Student: The target is the damage-inducible protein DinB from Bacteroidota.

Target sequence: MNKDYFLALADYNLWVSRIAASWLNELTDDQWNQVIPSSFDSVKQTTLHLVSAEKIWLDYWQLVPDPVFLITQFDGTKEDLIQIWLQTSVALKLFIESYPPEAYPQSVCFTWRGVNWQMAFWQTFAHFINHATYHRGQLVTLLRQVGFTKLSSTDLATYFRVHPSVETLLFPDL

Starting minibinder: SKEEKREKLARIQAETLVERARKLKPEDYEEYRELLEAALYIFANLDEELRRELLERIIKEIKKRR

Folding the sequences together gives this model.
């Protein structure tokens, strides 16, 4: 399984997290907290879920003992949450750089609702990317509904168009 | 054991971070800051002695490059 595919998606995740962070930094407190019926009832709660999910998958991959879902403990500001999000996305990219392709078909163990599960690493990574895209779509919709319209594309195809593989393949010069 | 696997992974991650630091130019101040912050985040849950060892390796490389 090609490591270049995983590296590209990890870099996309960081790229899109930076774009979303730029939007959130411009929100008023009212827009951030406005209650709108959805999977999570505000821009704040949707963002907190996105960051919490990203962080706990990274913790599982890094074999952190008894990892904690961020949403159960977070009491900081919007700015604190954005900092955690960007730090997590940078760390995720660096994890993929260090993670050997031989491990991609090997099991990742995790706990969900008190039940132990295992899946191949590549399946958990695919789930993470897909889950993040799902909720980022909800985030964009909520942003429009609270009156924020300074949005740009988060399409994966847009990412690949502006990061062509010939010139930017996998951190050639960082 | 799970703990041994975690320590082995952390040592691989530290090598990756050291290699990153080697590729940065002396003037890449934001990239050095981001790298150190990532290291602090990645190693936060390690045994304190191992965490100190791995962070010191990264800091030493950053100091050499700056």
């Amino acid at each position: 399984m090609n490591k270049d595919y995983f590296l590209a998606l990890a870099d996309y995740n960081l790229w899109v997290s930076r774009i979303a962070a730029s939007w959130l930094n411009e929100l008023t407190d009212d827009q951030w907290n406005q209650v709108i019926p959805s999977s999570f009832d505000s821009v704040k709660q949707t963002t907190l879920h996105l960051v919490s999910a990203e962080k706990i998958w990274l913790d599982y991959w890094q074999l952190v003992p008894d990892p904690v879902f961020l949403i159960t403990q977070f009491d900081g500001t919007k700015e604190d949450l954005i900092q955690i999000w960007l730090q997590t996305s940078v760390a995720l990219k660096l994890f993929i750089e260090s993670y050997p392709p031989e491990a991609y078909p090997q099991s990742v163990c995790f706990t969900w609702r008190g039940v132990n599960w295992q899946m191949a690493f590549w399946q958990t990574f695919a789930h993470f990317i897909n889950h993040a895209t799902y909720h980022r779509g909800q985030l964009v919709t909520l942003l429009r509904q609270v009156g924020f319209t300074k949005l740009s594309s988060t399409d994966l195809a847009t990412y690949f168009r502006v990061h062509p593989s010939v010139e930017t393949l996998l951190f050639p010069d960082l | 054991s799970k703990e041994e696997k975690r320590e082995k992974l952390a040592r691989i991650q530290a090598e990756t971070l050291v290699e990153r630091a080697r590729k940065l130019k002396p003037e890449d101040y934001e990239e050095y800051r981001e790298l150190l912050e990532a290291a602090l985040y990645i190693f936060a849950n390690l045994d304190e002695e191992l965490r100190r060892e791995l962070l010191e390796r990264i800091i030493k490389e950053i100091k050499k490059r700056r």

Tutor: All structures and binding effects here are computed, not measured, and may be mistaken.

Student: Does p.Arg6Val sacrifice binding strength?

Tutor: Yes, a great deal of predicted strength is lost. Arg6, in the binder's first helix, lies against target Gln62 and Leu63, whereas valine reaches only Leu63. Neighboring contacts disappear too, so valine may be too short here. The starting sequence remains the working design.

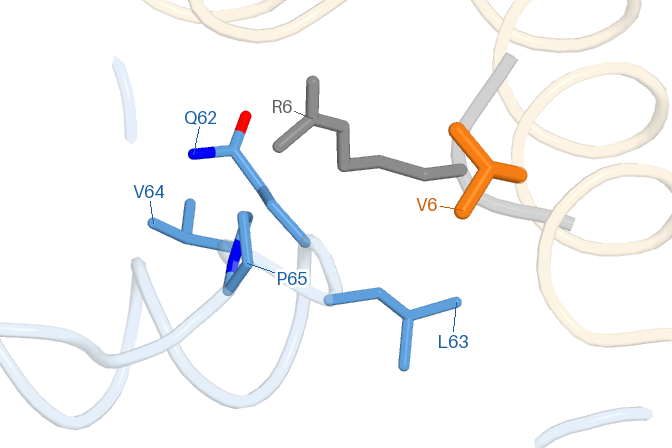
Replacement p.Arg6Val, with the old side chain gray, the new one orange, and target Gln62, Leu63, Val64 and Pro65 blue. Only one of the repeated predictions is pictured each time, with dashes for its possible hydrogen bonds; the text goes by what most predictions agree on, which may be fewer bonds.

Student: Should p.Arg6His/p.Leu17Ile be considered a gain-of-binding variant?

Tutor: No, the predicted effect is neutral. Binder His6 hydrogen-bonds to the backbone of target Gln62 and touches Leu63, Val64 and Pro65. Further along the helix, Ile17 keeps leucine's contact with target Leu94. The separate effects are unknown, and neither replacement is kept.

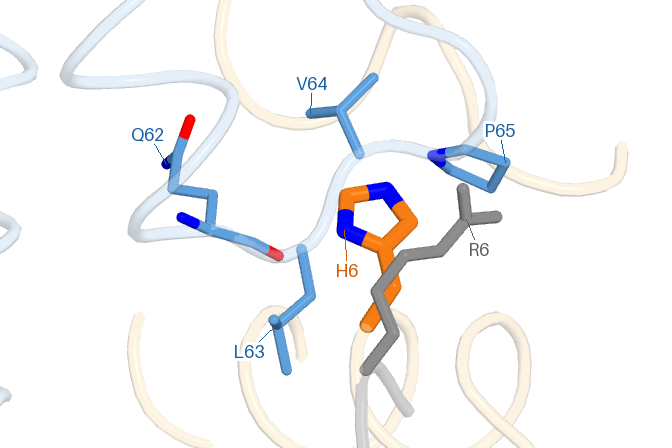
Replacement p.Arg6His beside target Gln62, Leu63, Val64 and Pro65.

Student: Does p.Leu24Tyr make this a better binder?

Tutor: No, it is predicted to be a worse one. Leu24, in a binder loop, only grazes target Leu174, and tyrosine finds no lasting partner. Binder Tyr41 also loses its hydrogen bond to target Thr88, though the local contacts do not explain why.

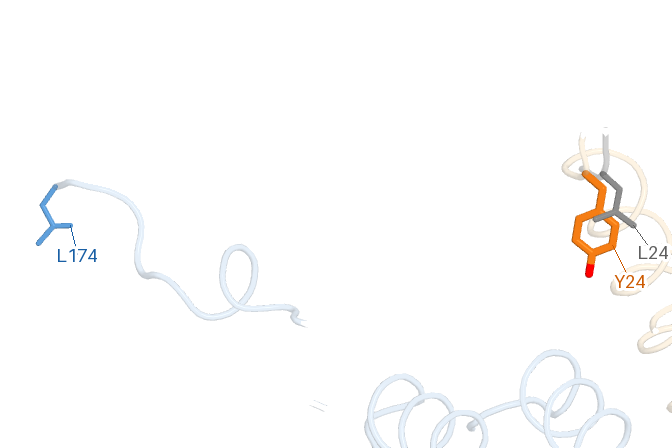
Replacement p.Leu24Tyr with target Leu174.

Student: Does p.Ile12Arg help or hurt?

Tutor: It helps predicted binding. In the first helix, Ile12 rests on target Ser98, while arginine reaches Pro100 in the adjoining loop. Binder Leu9 and Gln13 pick up target Tyr99 and Ser98 respectively, although some other contacts go. A long side chain with a polar tip may suit this end of the target helix. Arg12 joins the working design.

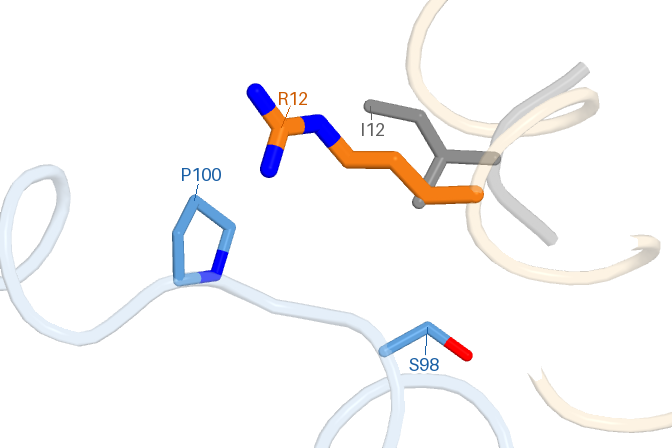
Replacement p.Ile12Arg near target Ser98 and Pro100.

Student: What happens to binding when the binder carries p.Lys2Leu?

Tutor: It is expected to stay level. At the start of the first helix, either side chain touches target Leu63, suggesting that lysine's hydrocarbon stem already does what leucine can. Lys2 stays.

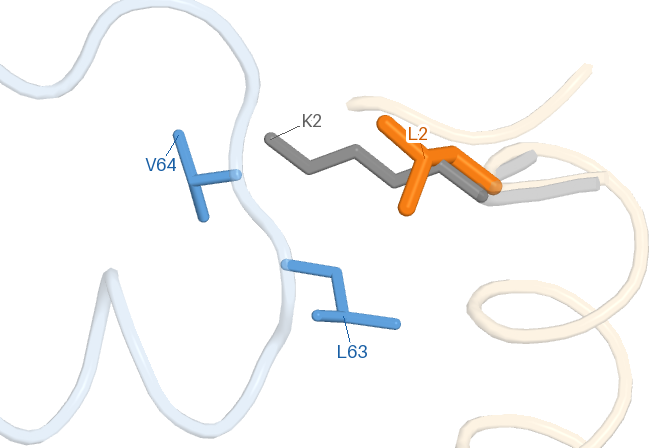
Replacement p.Lys2Leu beside target Leu63 and Val64.

Student: Does p.Ala39Ile sacrifice binding strength?

Tutor: Yes, modelled strength falls sharply. Ala39, in the binder's second helix, just brushes target Leu94, and isoleucine makes no stable target contact. Binder Leu35 loses Leu94, and the salt bridge from binder Glu31 to target Lys93 goes. The branched bulk may shift how the helix sits.

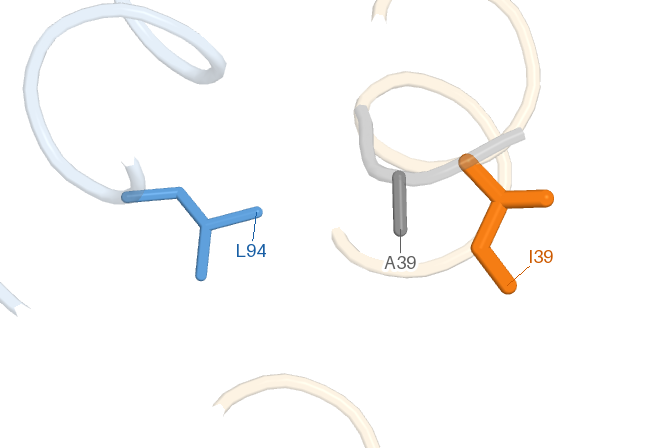
Replacement p.Ala39Ile with target Leu94.

Student: Should p.Arg20Tyr be considered a gain-of-binding variant?

Tutor: No, it loses predicted binding. Arg20, in the first helix, forms a salt bridge with target Glu97. Tyrosine hydrogen-bonds to Glu97 and adds contacts with target Leu94, Leu169 and Leu170, but these apparently cannot make up for the charge pair.

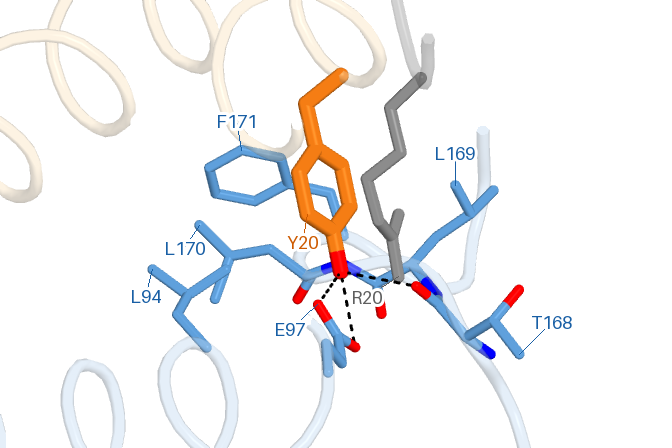
Replacement p.Arg20Tyr among target Leu94, Glu97, Leu169 and Leu170.

Student: Does p.Ile42Met make this a better binder?

Tutor: No, it is computed to be about the same. Ile42, in the second helix, meets target Gln62 and Ala91. Methionine keeps Ala91 but exchanges Gln62 for Leu94 and Phe95, while binder Thr16 loses its hydrogen bond to target Ser98. Gains and losses may cancel, and Ile42 stays.

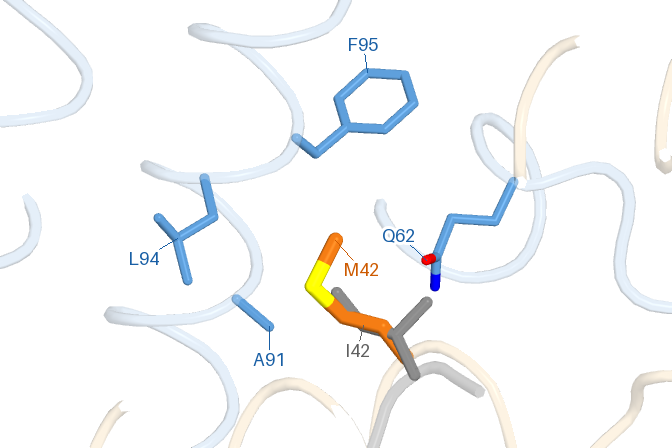
Replacement p.Ile42Met with target Gln62, Ala91, Leu94 and Phe95.

Student: What happens to binding with p.Arg20Glu?

Tutor: It is predicted to deteriorate greatly. The salt bridge to target Glu97 gives way to two negative charges close together. Repulsion would explain why glutamate fares even worse than neutral tyrosine.

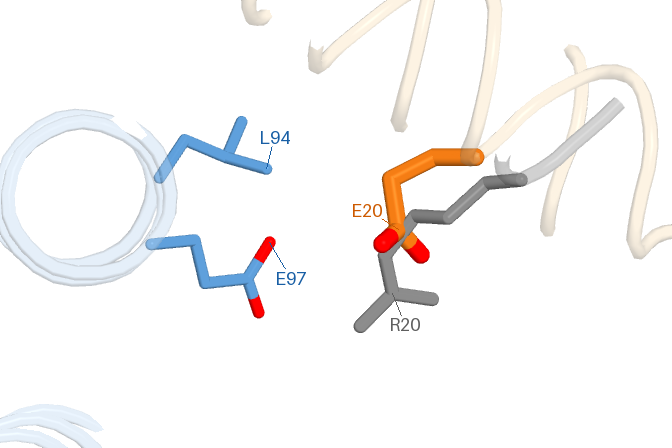
Replacement p.Arg20Glu near target Leu94 and Glu97.

Student: Does p.Lys2Glu/p.Leu35Val sacrifice binding strength?

Tutor: Yes, predicted strength drops. Binder Glu2 scarcely reaches target Leu63, and shortening Leu35 to valine in the second helix removes its contact with target Leu94. Each reduces packing against a target leucine, so either or both could be responsible.

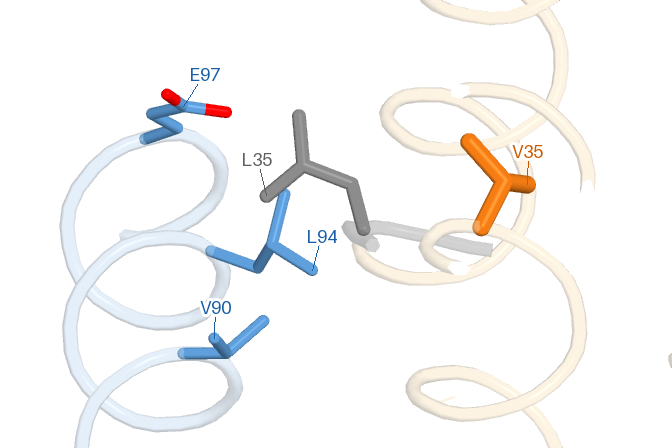
Replacement p.Leu35Val with target Val90, Leu94 and Glu97.

Student: Should p.Ala38Arg be considered a gain-of-binding variant?

Tutor: No, the predicted loss is large. Ala38, in the second helix, sits against target Val90 and Ala91, where a long, charged side chain may not fit. That is tentative, because this variant cannot be placed reliably on the target.

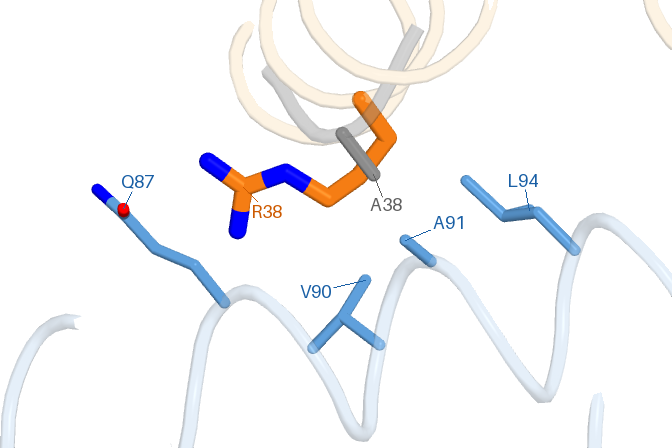
Replacement p.Ala38Arg with target Gln87, Val90, Ala91 and Leu94.

Student: Does p.Leu9Phe make this a better binder?

Tutor: No, a far worse one in the predictions. Leu9, in the first helix, spans target Gln62, Leu63 and Tyr99. Phenylalanine keeps Tyr99 but leaves the first two for Phe95 and Ser98. Several neighboring contacts vanish, so the rigid ring may unsettle the helix's fit.

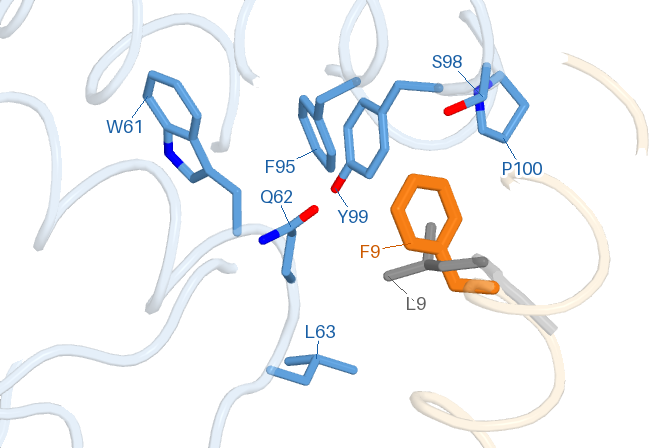
Replacement p.Leu9Phe among target Gln62, Leu63, Phe95, Ser98 and Tyr99.

Student: Does p.Arg12Leu/p.Thr16Gln help or hurt?

Tutor: It hurts predicted binding badly. Binder Leu12 loses target Pro100 and only skims Ser98. One helical turn along, Gln16 touches target Glu97 and Ser98 but lacks threonine's hydrogen bond to Ser98 and contact with Leu94. The blame cannot be assigned to either replacement alone.

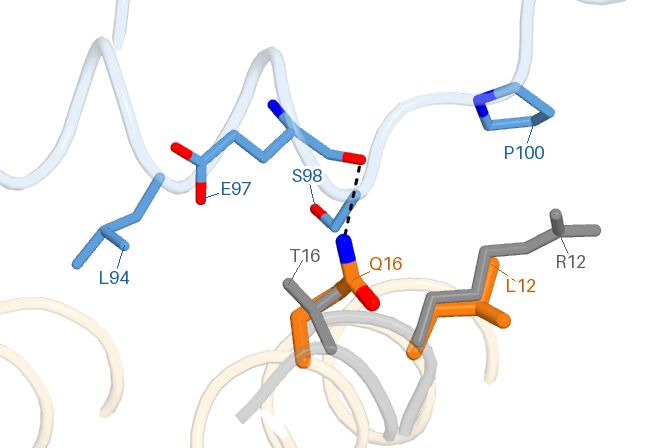
Replacements p.Arg12Leu/p.Thr16Gln with target Leu94, Glu97, Ser98 and Pro100.

Student: What happens to binding when the binder carries p.Leu17Ala/p.Arg20Lys?

Tutor: It is expected to improve. Binder Ala17 gives up target Leu94, while Lys20 preserves the salt bridge to target Glu97 and also lies against that residue. Binder Arg12 gains a hydrogen bond to the backbone of target Ser98. The smaller side chains may let the first helix settle differently, though neither can be credited alone. Both enter the working design.

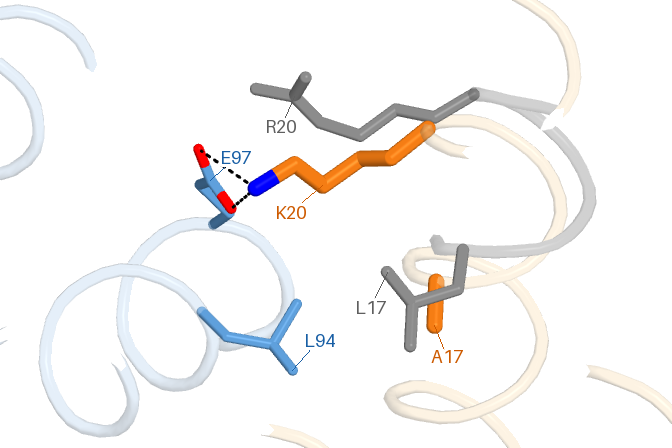
Replacements p.Leu17Ala/p.Arg20Lys beside target Leu94 and Glu97.

Student: Does p.Ile42Leu sacrifice binding strength?

Tutor: No, predicted strength improves. In the working design, Ile42 now contacts target Gln62, Ala91, Leu94 and Phe95, and its backbone hydrogen-bonds to Gln62. Leucine keeps all this and adds target Leu58, while binder Arg6 gains a hydrogen bond to the backbone of target Leu63. Leucine's branching may fit this largely hydrophobic patch better than isoleucine or unbranched methionine, although the methionine variant has a different background. Leu42 is kept.

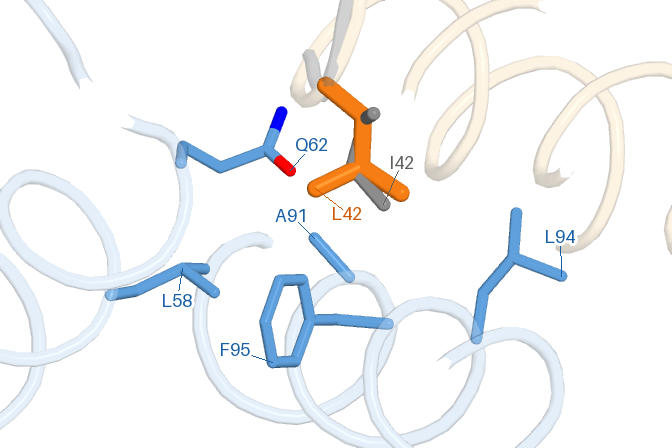
Replacement p.Ile42Leu among target Leu58, Gln62, Ala91, Leu94 and Phe95.

Student: Should p.Glu34Val be considered a gain-of-binding variant?

Tutor: No, modelled binding is essentially unchanged. Glu34, in the second helix, forms a salt bridge with target Arg18, whereas valine leans on target Val90. The hydrophobic contact may roughly offset the lost charge pair. Glu34 stays.

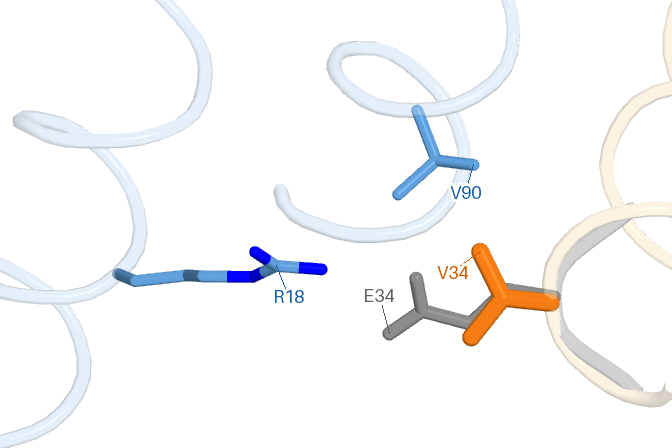
Replacement p.Glu34Val with target Arg18 and Val90.

Student: Which design is best overall?

Tutor: The one carrying p.Ile12Arg/p.Leu17Ala/p.Arg20Lys/p.Ile42Leu. Its predicted binding is far better than at the start, and its interface is modelled with confidence.

Final sequence: SKEEKREKLARRQAETAVEKARKLKPEDYEEYRELLEAALYLFANLDEELRRELLERIIKEIKKRR

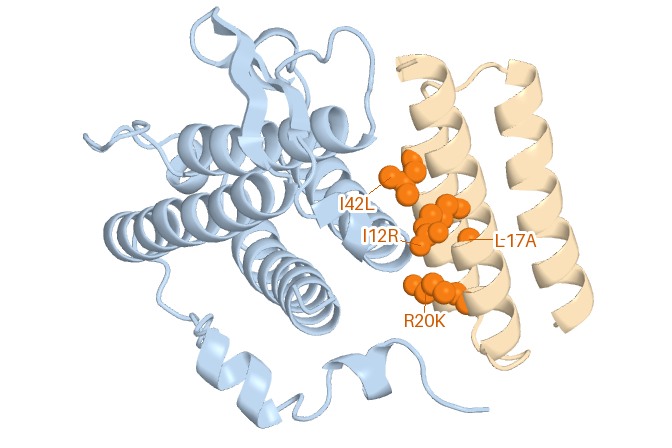
The final complex, with the target pale blue, the binder pale orange, and side chains that differ from the start as orange spheres.

Student: What does this target want from a binder?

Tutor: On the binder's second helix, the predictions favor closely fitted hydrophobic side chains. Leu42 covers the patch around target Leu58, Ala91, Leu94 and Phe95, small Ala38 sits against target Val90, and Tyr41 both packs and hydrogen-bonds to target Thr88.

On the first helix, they favor a positive charge at position 20 facing target Glu97, best as lysine together with binder Ala17, and arginine at 12 reaching target Ser98 and Pro100. Binder Arg6, Leu9 and Gln13 hold the region around target Gln62 and Leu63, while binder Thr16 rests on target Glu97 and Ser98. There is some freedom at binder positions 2 and 34, which tolerate leucine and valine respectively.

The predictions argue against removing or reversing the charge at binder position 20, adding bulk at 9, 24, 38 or 39, and placing valine at 6. They also disfavor the pairs p.Lys2Glu/p.Leu35Val and p.Arg12Leu/p.Thr16Gln. Matching shape and charge appears to matter more than simply touching more of the target.